Reading a minibinder's interface with peptide deformylase

The target is bacterial peptide deformylase, which removes the formyl group from newly made proteins.

Target sequence: MAVLPIRLYGDPVLRAKAKKVEKFDEELREFIASMIETMHAAEGIGLAAPQVGVSRALCVIDVGLIEEGQLPKAFINPVIHASSQETDVREEGCLSIPGITEDVRRPQGIRLSYQDEFGVEHELECQGLLARVLQHEIDHLHGVFFTDKLSSIKRKMLSKKLRNIARDAQKEKA

Starting design: RRAFLFQFSPRLRRLYRELRRARRRVAERAGGGEEREAAEAELAYMRKEMRRAIQEELEEYDR

Modelled complex:
Amino acid sequence: MAVLPIRLYGDPVLRAKAKKVEKFDEELREFIASMIETMHAAEGIGLAAPQVGVSRALCVIDVGLIEEGQLPKAFINPVIHASSQETDVREEGCLSIPGITEDVRRPQGIRLSYQDEFGVEHELECQGLLARVLQHEIDHLHGVFFTDKLSSIKRKMLSKKLRNIARDAQKEKA
Amino acid sequence: RRAFLFQFSPRLRRLYRELRRARRRVAERAGGGEEREAAEAELAYMRKEMRRAIQEELEEYDR
């Protein structure tokens, strides 16, 4: 399929709760392929459907960059069931918030369920980089950015930059 | 320290661009044959290099 436009901070679609995927048809699989191509073109490790303007509960991750022998993979209707008590801190950025990175504390491991592109249920327990990427992308499905996880002082310090991103994105659309 | 999650460092971005070129070469050779196999081998190599570089930067971050 085609590379899709990435929506920037300020677009309402990024704050909406994504809708559950109920049909596992060829249109869905074509959309997933477009998401993966978009992720590659944007040089990202993960991408959530709201980031391309589509309010669907799915994300894609280039698992082959994390684990040998794996290919890019879709995670549909994902649900985190458990998170580890142990956390770590990693610097995160977002394709929808260009030029901003910050340290984010998250659980080191998670257990989740999800469906593949044919609607088959899977359960996954993971930790480290994959768990971090999954948590970041699943947050997008609930309208949550990594910047929401920062202290209120840091969020206030970033507020002008975020407004500038939203303003500049509007200029490009116009 | 540079974030390598969701916005790659300059080193990782260079490797990613090479990876993208390797992906395109495979896509351009849909019919198979020796050129397809060579393109697929290059892609596999670039994926491995990218994984190694990501792991190295993660280890540097933890230090």

The 63-residue binder has an N-terminal loop and two helices. The loop runs along target residues Glu91 to Gly93, the first helix faces the target's His40 and Glu43, and the second reaches from its Leu65 to its Arg90. All structures and changes in binding here are computed, not measured. Substitutions always name binder residues, and each variant is compared with the reference, the best design so far.

Could Tyr16→Gln with Arg51→Asp weaken the predicted interaction? Tyr16 hydrogen-bonds to the target's His40 and Gly44 and lies against Glu43 and Leu65. Arg51 lines the target from Gly64 to Glu68.

Prediction: Yes, it likely weakens it greatly. No reliable bound structure emerges. Losing the aromatic ring could hurt, as could placing a negative charge beside the target's Glu67 and Glu68.

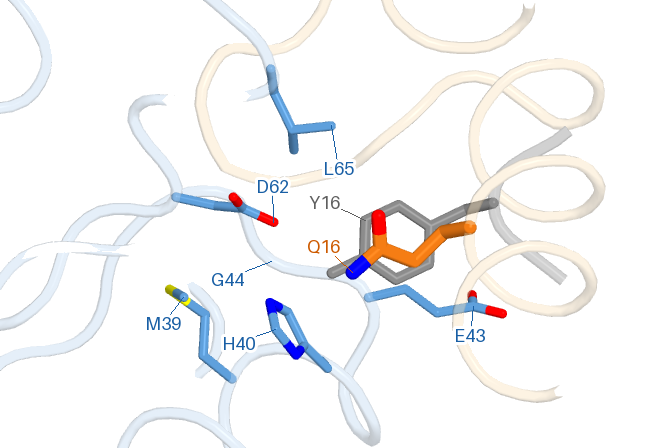
Tyr16→Gln near target His40, Glu43 and Leu65, with the old side chain gray, the new one orange and target residues blue. In every panel, a dashed line is a polar contact in that particular model; a bond that most other predictions lack is treated as absent in the text.

Where does Leu5→Ile with Phe6→Gly land relative to the reference? Leu5 touches the target's Arg90, Leu129 and Arg132 and pairs backbones with Gly93. Phe6 occupies a pocket lined by the target's Ile45, Glu92, Val133 and His136.

Prediction: Above it, and this becomes the reference. Ile5 moves into the pocket and keeps the Gly93 pairing, while Gly6 only skims the target. Flexible glycine may let the loop reseat itself, though neither substitution can take the credit alone.

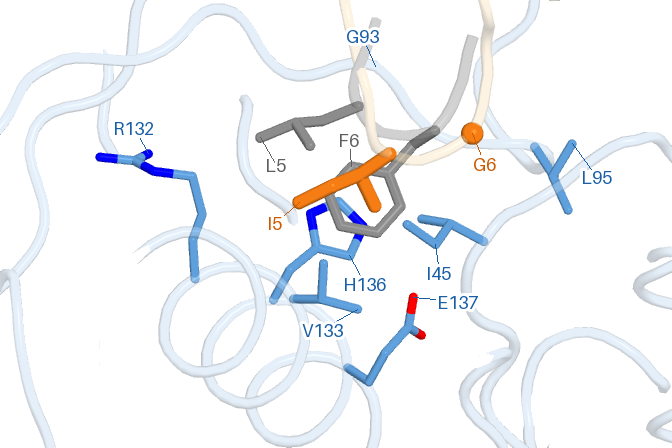
Leu5→Ile and Phe6→Gly with target Ile45, Gly93, Val133 and His136.

Would you rate Ile5→Thr as positive, negative or null for predicted affinity? Ile5 now sits among the target's Ile45, Glu92, Arg132, Val133 and His136.

Prediction: Null, most likely, so Ile5 stays. Threonine loses the target's Ile45 but adds hydrogen bonds to His136 and the Gly93 backbone. Those bonds plausibly make up for the smaller nonpolar surface.

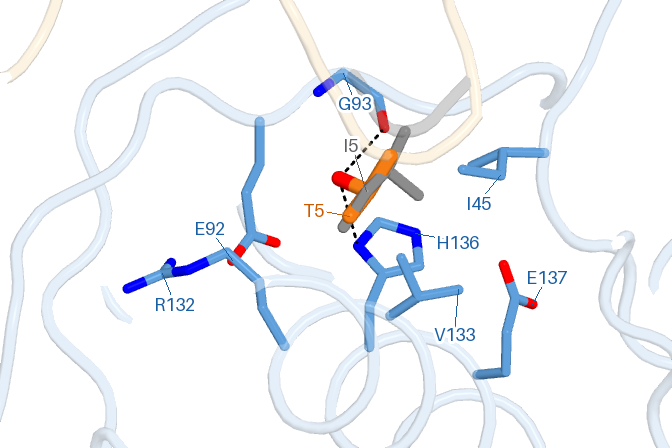
Ile5→Thr with target Ile45, Gly93 and His136.

What is the expected effect of Arg23→Tyr with Leu58→Lys on binding? Arg23 leans on the target's His40. Leu58 rests against the target's Arg90 and Leu129, with a backbone hydrogen bond to Arg90.

Prediction: Negative, and strongly so. The complex can no longer be modelled with confidence. Lysine beside the target's Arg90 may suffer charge repulsion, but Tyr23 could also be responsible.

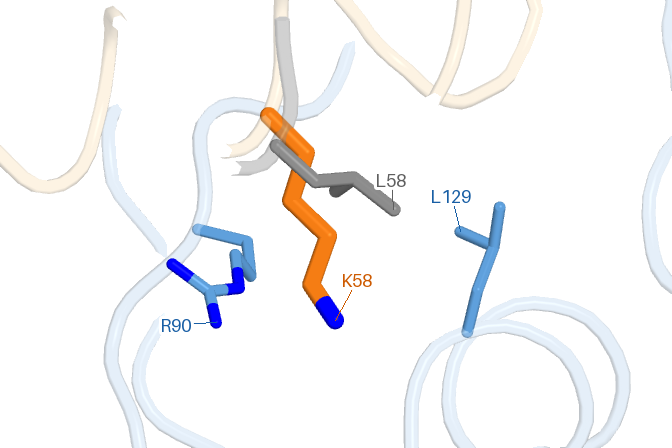
Leu58→Lys beside target Arg90 and Leu129.

Does Phe8→Tyr with Leu58→Lys improve predicted binding? Phe8 covers the target's Glu43 and Gly44, while Leu58 meets its Arg90 and Leu129.

Prediction: No, it binds far worse, again without a dependable placement. Lys58 is common to this variant and the previous one, which makes it the leading suspect, although it is not tested alone.

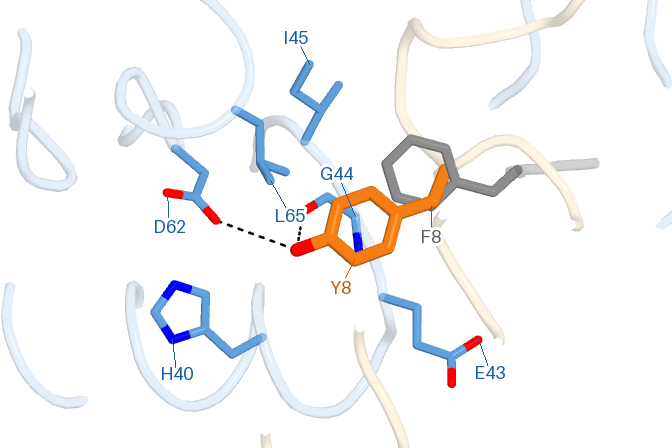
Phe8→Tyr near target Glu43, Gly44 and Ile45.

Could Ile5→His with Leu58→Tyr weaken the modelled interaction? Ile5 fills the pocket at the target's Val133 and His136, and Leu58 lies against its Arg90 and Leu129.

Prediction: Unlikely; it should stay similar, and the reference stands. His5 leaves the pocket and only brushes the target's Gly93 and Cys94. Tyr58 keeps leucine's contacts and adds the target's Gly128. A gain at 58 may mask a loss at 5, or both changes may matter little.

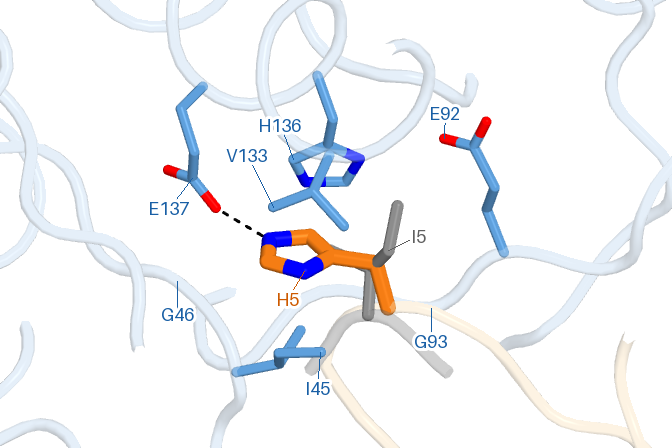
Ile5→His with target Gly93, Val133 and His136.

Where does Phe4→Met with Ile5→Tyr fall relative to the reference? Phe4 only grazes the target's Ile45, Glu91 and Leu129, whereas Ile5 is seated in the pocket.

Prediction: Below it. Met4 makes little contact, and Tyr5 lies outside the pocket without the backbone pairing to the target's Gly93. The ring may fit poorly with the loop in this arrangement, though methionine could contribute.

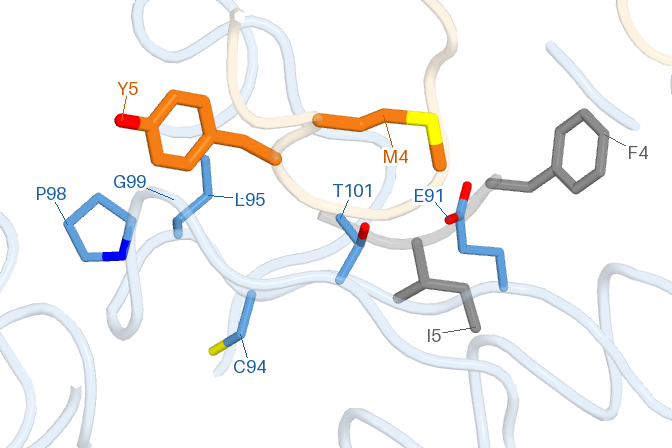
Phe4→Met and Ile5→Tyr near target Glu91, Cys94 and Leu95, with the old binder laid onto the new pose.

Is Arg1→Tyr positive, negative or null for computed affinity? Arg1, at the tip of the binder's loop, lies against the target's Glu91.

Prediction: Negative, most likely. Tyrosine scarcely reaches that glutamate, and Ile5 loses its backbone bond to the target's Gly93. Attraction between arginine and glutamate probably helps hold the loop in place.

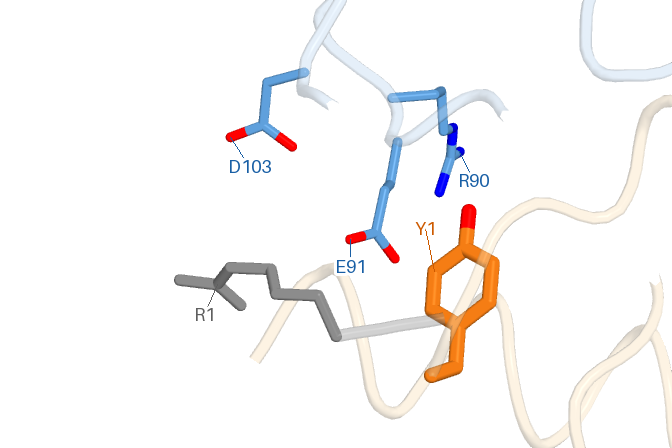
Arg1→Tyr near target Arg90, Glu91 and Asp103.

What verdict describes the predicted effect of Asp62→Ile on binding? The binder's Asp62 forms a salt bridge with the target's Arg90.

Prediction: Neutral, so aspartate is kept. Isoleucine rests against the same arginine. Salt bridges near water often yield little net benefit, so nonpolar contact may serve equally well.

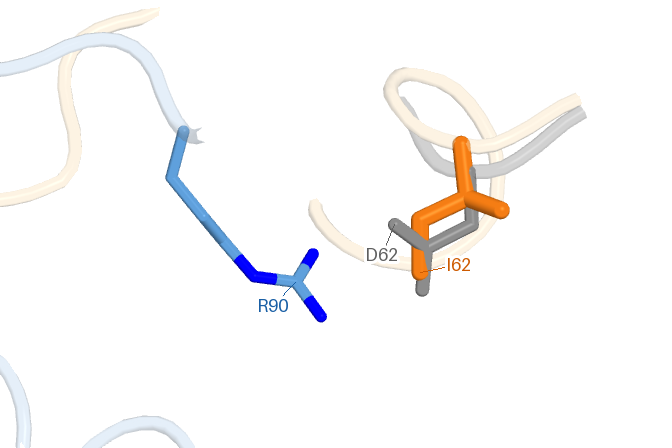
Asp62→Ile beside target Arg90.

Is Ile5→Val with Phe8→His expected to make the binder bind better? Ile5 spans the pocket from the target's Ile45 to His136, and Phe8 lies over its Glu43 and Gly44.

Prediction: No, it binds worse. Val5 retains only the target's Ile45, His8 finds no lasting partner, and Tyr16 leaves the target's His40. Valine lacks both isoleucine's reach and threonine's hydroxyl, a possible cause that cannot be separated from the change at 8.

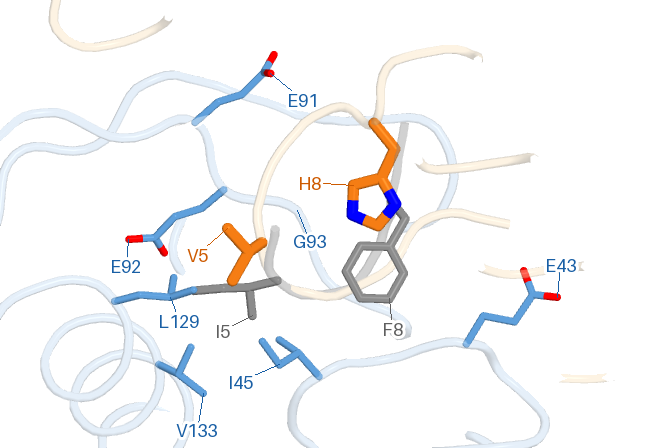
Ile5→Val and Phe8→His with target Glu43, Ile45 and Val133.

Could Ile5→Tyr with Tyr16→Phe weaken predicted binding? Ile5 holds the pocket and pairs with the target's Gly93. Tyr16 hydrogen-bonds to the target's His40 and touches Glu43 and Leu65.

Prediction: Yes, it likely does. Tyr5 reaches the target's Val133 and His136 but loses the Gly93 pairing. Phe16 stays on the target's Glu43 and Leu65 and gives up His40. Both variants containing Tyr5 fall behind, which casts suspicion on it without proving the case.

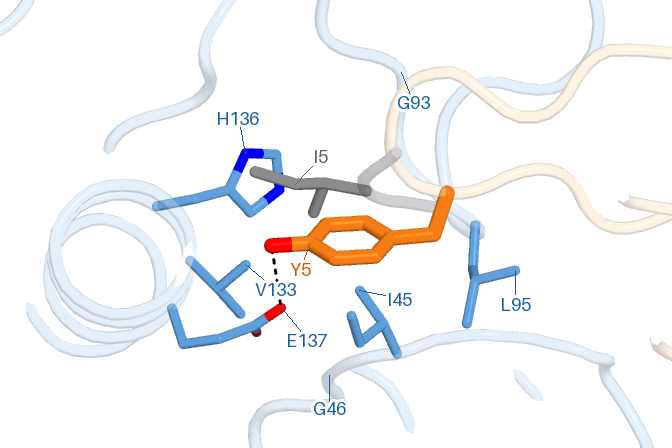
Ile5→Tyr with target Gly93, Val133 and His136.

Where does Leu58→Ser land against the reference? Leu58 supplies nonpolar contact to the target's Arg90 and Leu129.

Prediction: Below it. Serine keeps only a faint contact with that arginine. Set beside the tyrosine and lysine variants, this suggests that position 58 suits a sizeable, uncharged side chain.

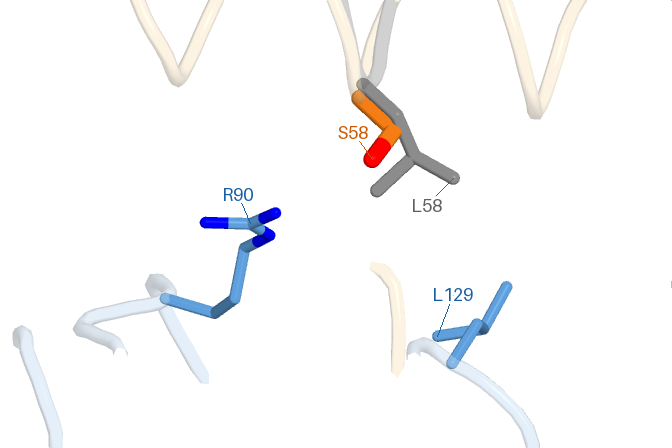
Leu58→Ser beside target Arg90 and Leu129.

How would you rate Phe4→Leu with Phe8→Pro for predicted affinity: positive, negative or null? Phe4 is loosely placed near the target's Ile45, Glu91 and Leu129, and Phe8 covers its Glu43 and Gly44.

Prediction: Positive, most likely by a large margin, and this becomes the reference. Leu4 settles against the target's Leu129, while Pro8 hardly meets Glu43. The binder's Arg13 now reaches that glutamate, and Tyr16 exchanges the target's His40 for Gly44. Better nonpolar fit at 4 and a stiffer loop at 8 are both plausible, and their shares are unknown.

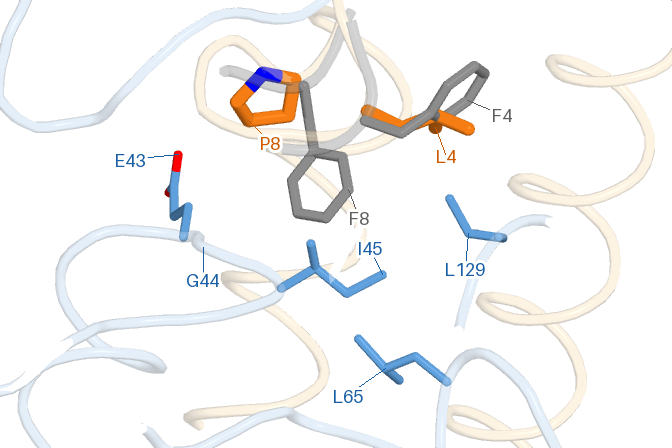
Phe4→Leu and Phe8→Pro with target Glu43, Gly44 and Leu129.

What should Tyr16→Pro do to modelled binding? Tyr16, in the first helix, now lies across the target's Glu43, Gly44 and Leu65.

Prediction: Negative, severely. No convincing bound arrangement remains. Proline removes the ring and cannot donate a helical backbone hydrogen bond, so it probably disturbs the helix as well as the contact.

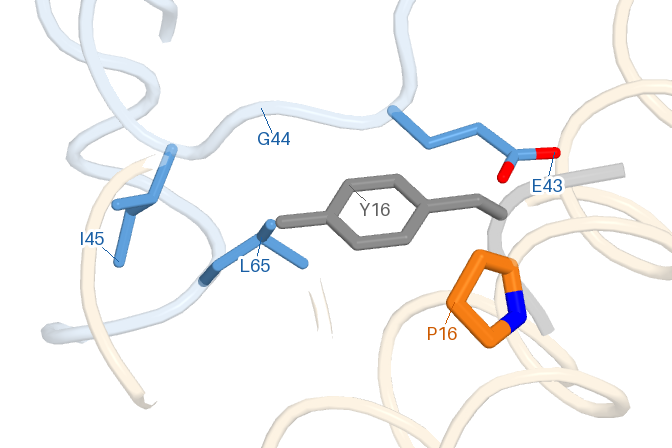
Tyr16→Pro near target Glu43, Gly44 and Leu65.

Does Arg47→Leu raise predicted binding? Arg47, in the second helix, has only a glancing contact with the target's Leu71.

Prediction: Yes, binding goes up, and this becomes the reference. Leu47 lightly touches the target's Gly64 and Leu65, and Leu58 loses the target's Leu129. The contacts do not explain the gain; leucine may simply suit the edge of a nonpolar patch.

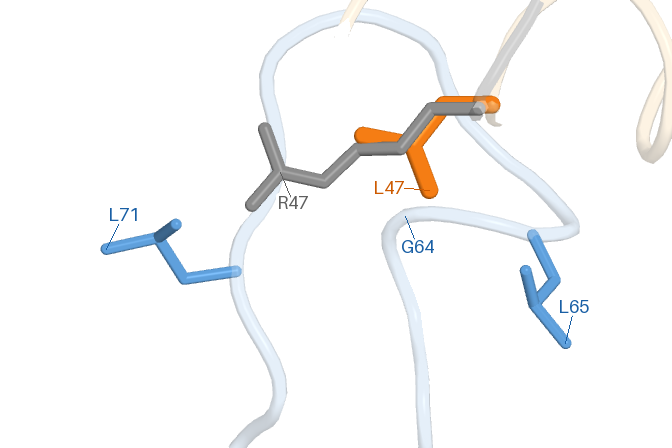
Arg47→Leu near target Gly64, Leu65 and Leu71.

Could Arg20→Ser weaken the computed interaction? Arg20 forms a salt bridge with the target's Glu37 and lies along His40 and Ala41.

Prediction: Yes, it likely weakens it. Serine only just reaches the target's His40, and Tyr16 loses the target's Gly44. Arginine's length and charge both appear useful here.

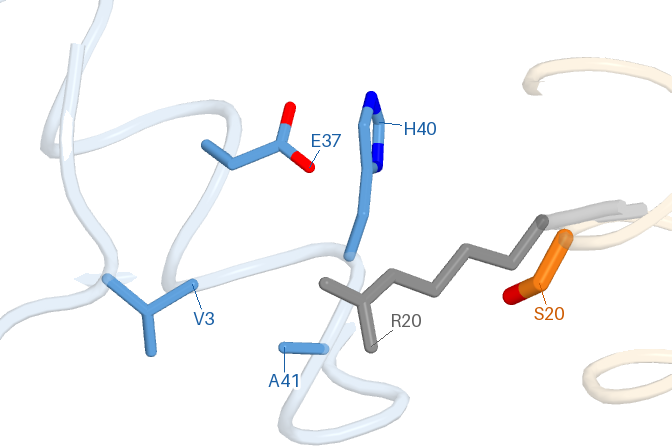
Arg20→Ser with target Glu37, His40 and Ala41.

The best design overall carries Phe4→Leu, Leu5→Ile, Phe6→Gly, Phe8→Pro and Arg47→Leu. It is predicted to bind far better than the start, with a confidently modelled interface.

Final design: RRALIGQPSPRLRRLYRELRRARRRVAERAGGGEEREAAEAELAYMLKEMRRAIQEELEEYDR

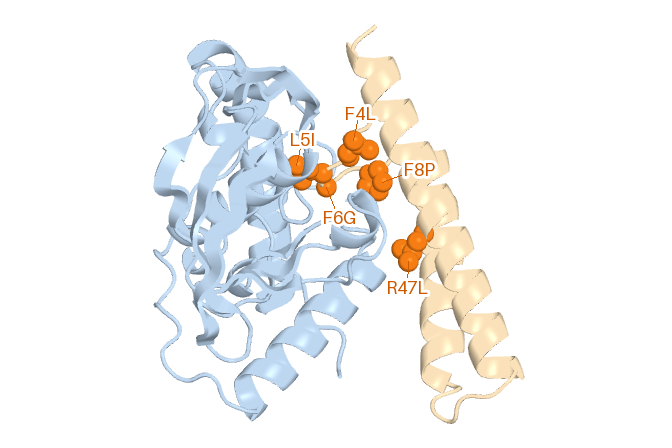
The final complex, with the target pale blue, the binder pale orange and side chains that differ from the start as orange spheres.

So what does this target want? In the binder's loop, the predictions favor Arg1 beside the target's Glu91, Leu4 against its Leu129, and isoleucine or threonine at 5, reaching its Val133 and His136 while pairing with Gly93. Gly6 and Pro8 belong to this arrangement, although each arrives with a partner substitution.

In the first helix, they favor Tyr16 over the target's Glu43 and Leu65, and a long, positive Arg20 facing its Glu37. In the second, they favor leucine at 47 and a substantial uncharged residue at 58, while 62 accepts aspartate or isoleucine. The binder's Met50, Arg51 and Ile54 surround the target's Leu65, and Tyr61 hydrogen-bonds to its Asp103, though none of these is tested alone.

The predictions argue against proline at 16, serine at 20 or 58, and tyrosine at 1. Less certainly, since the evidence comes from paired substitutions, they discourage tyrosine at 5, lysine at 58 beside the target's Arg90, and aspartate at 51 beside its acidic loop.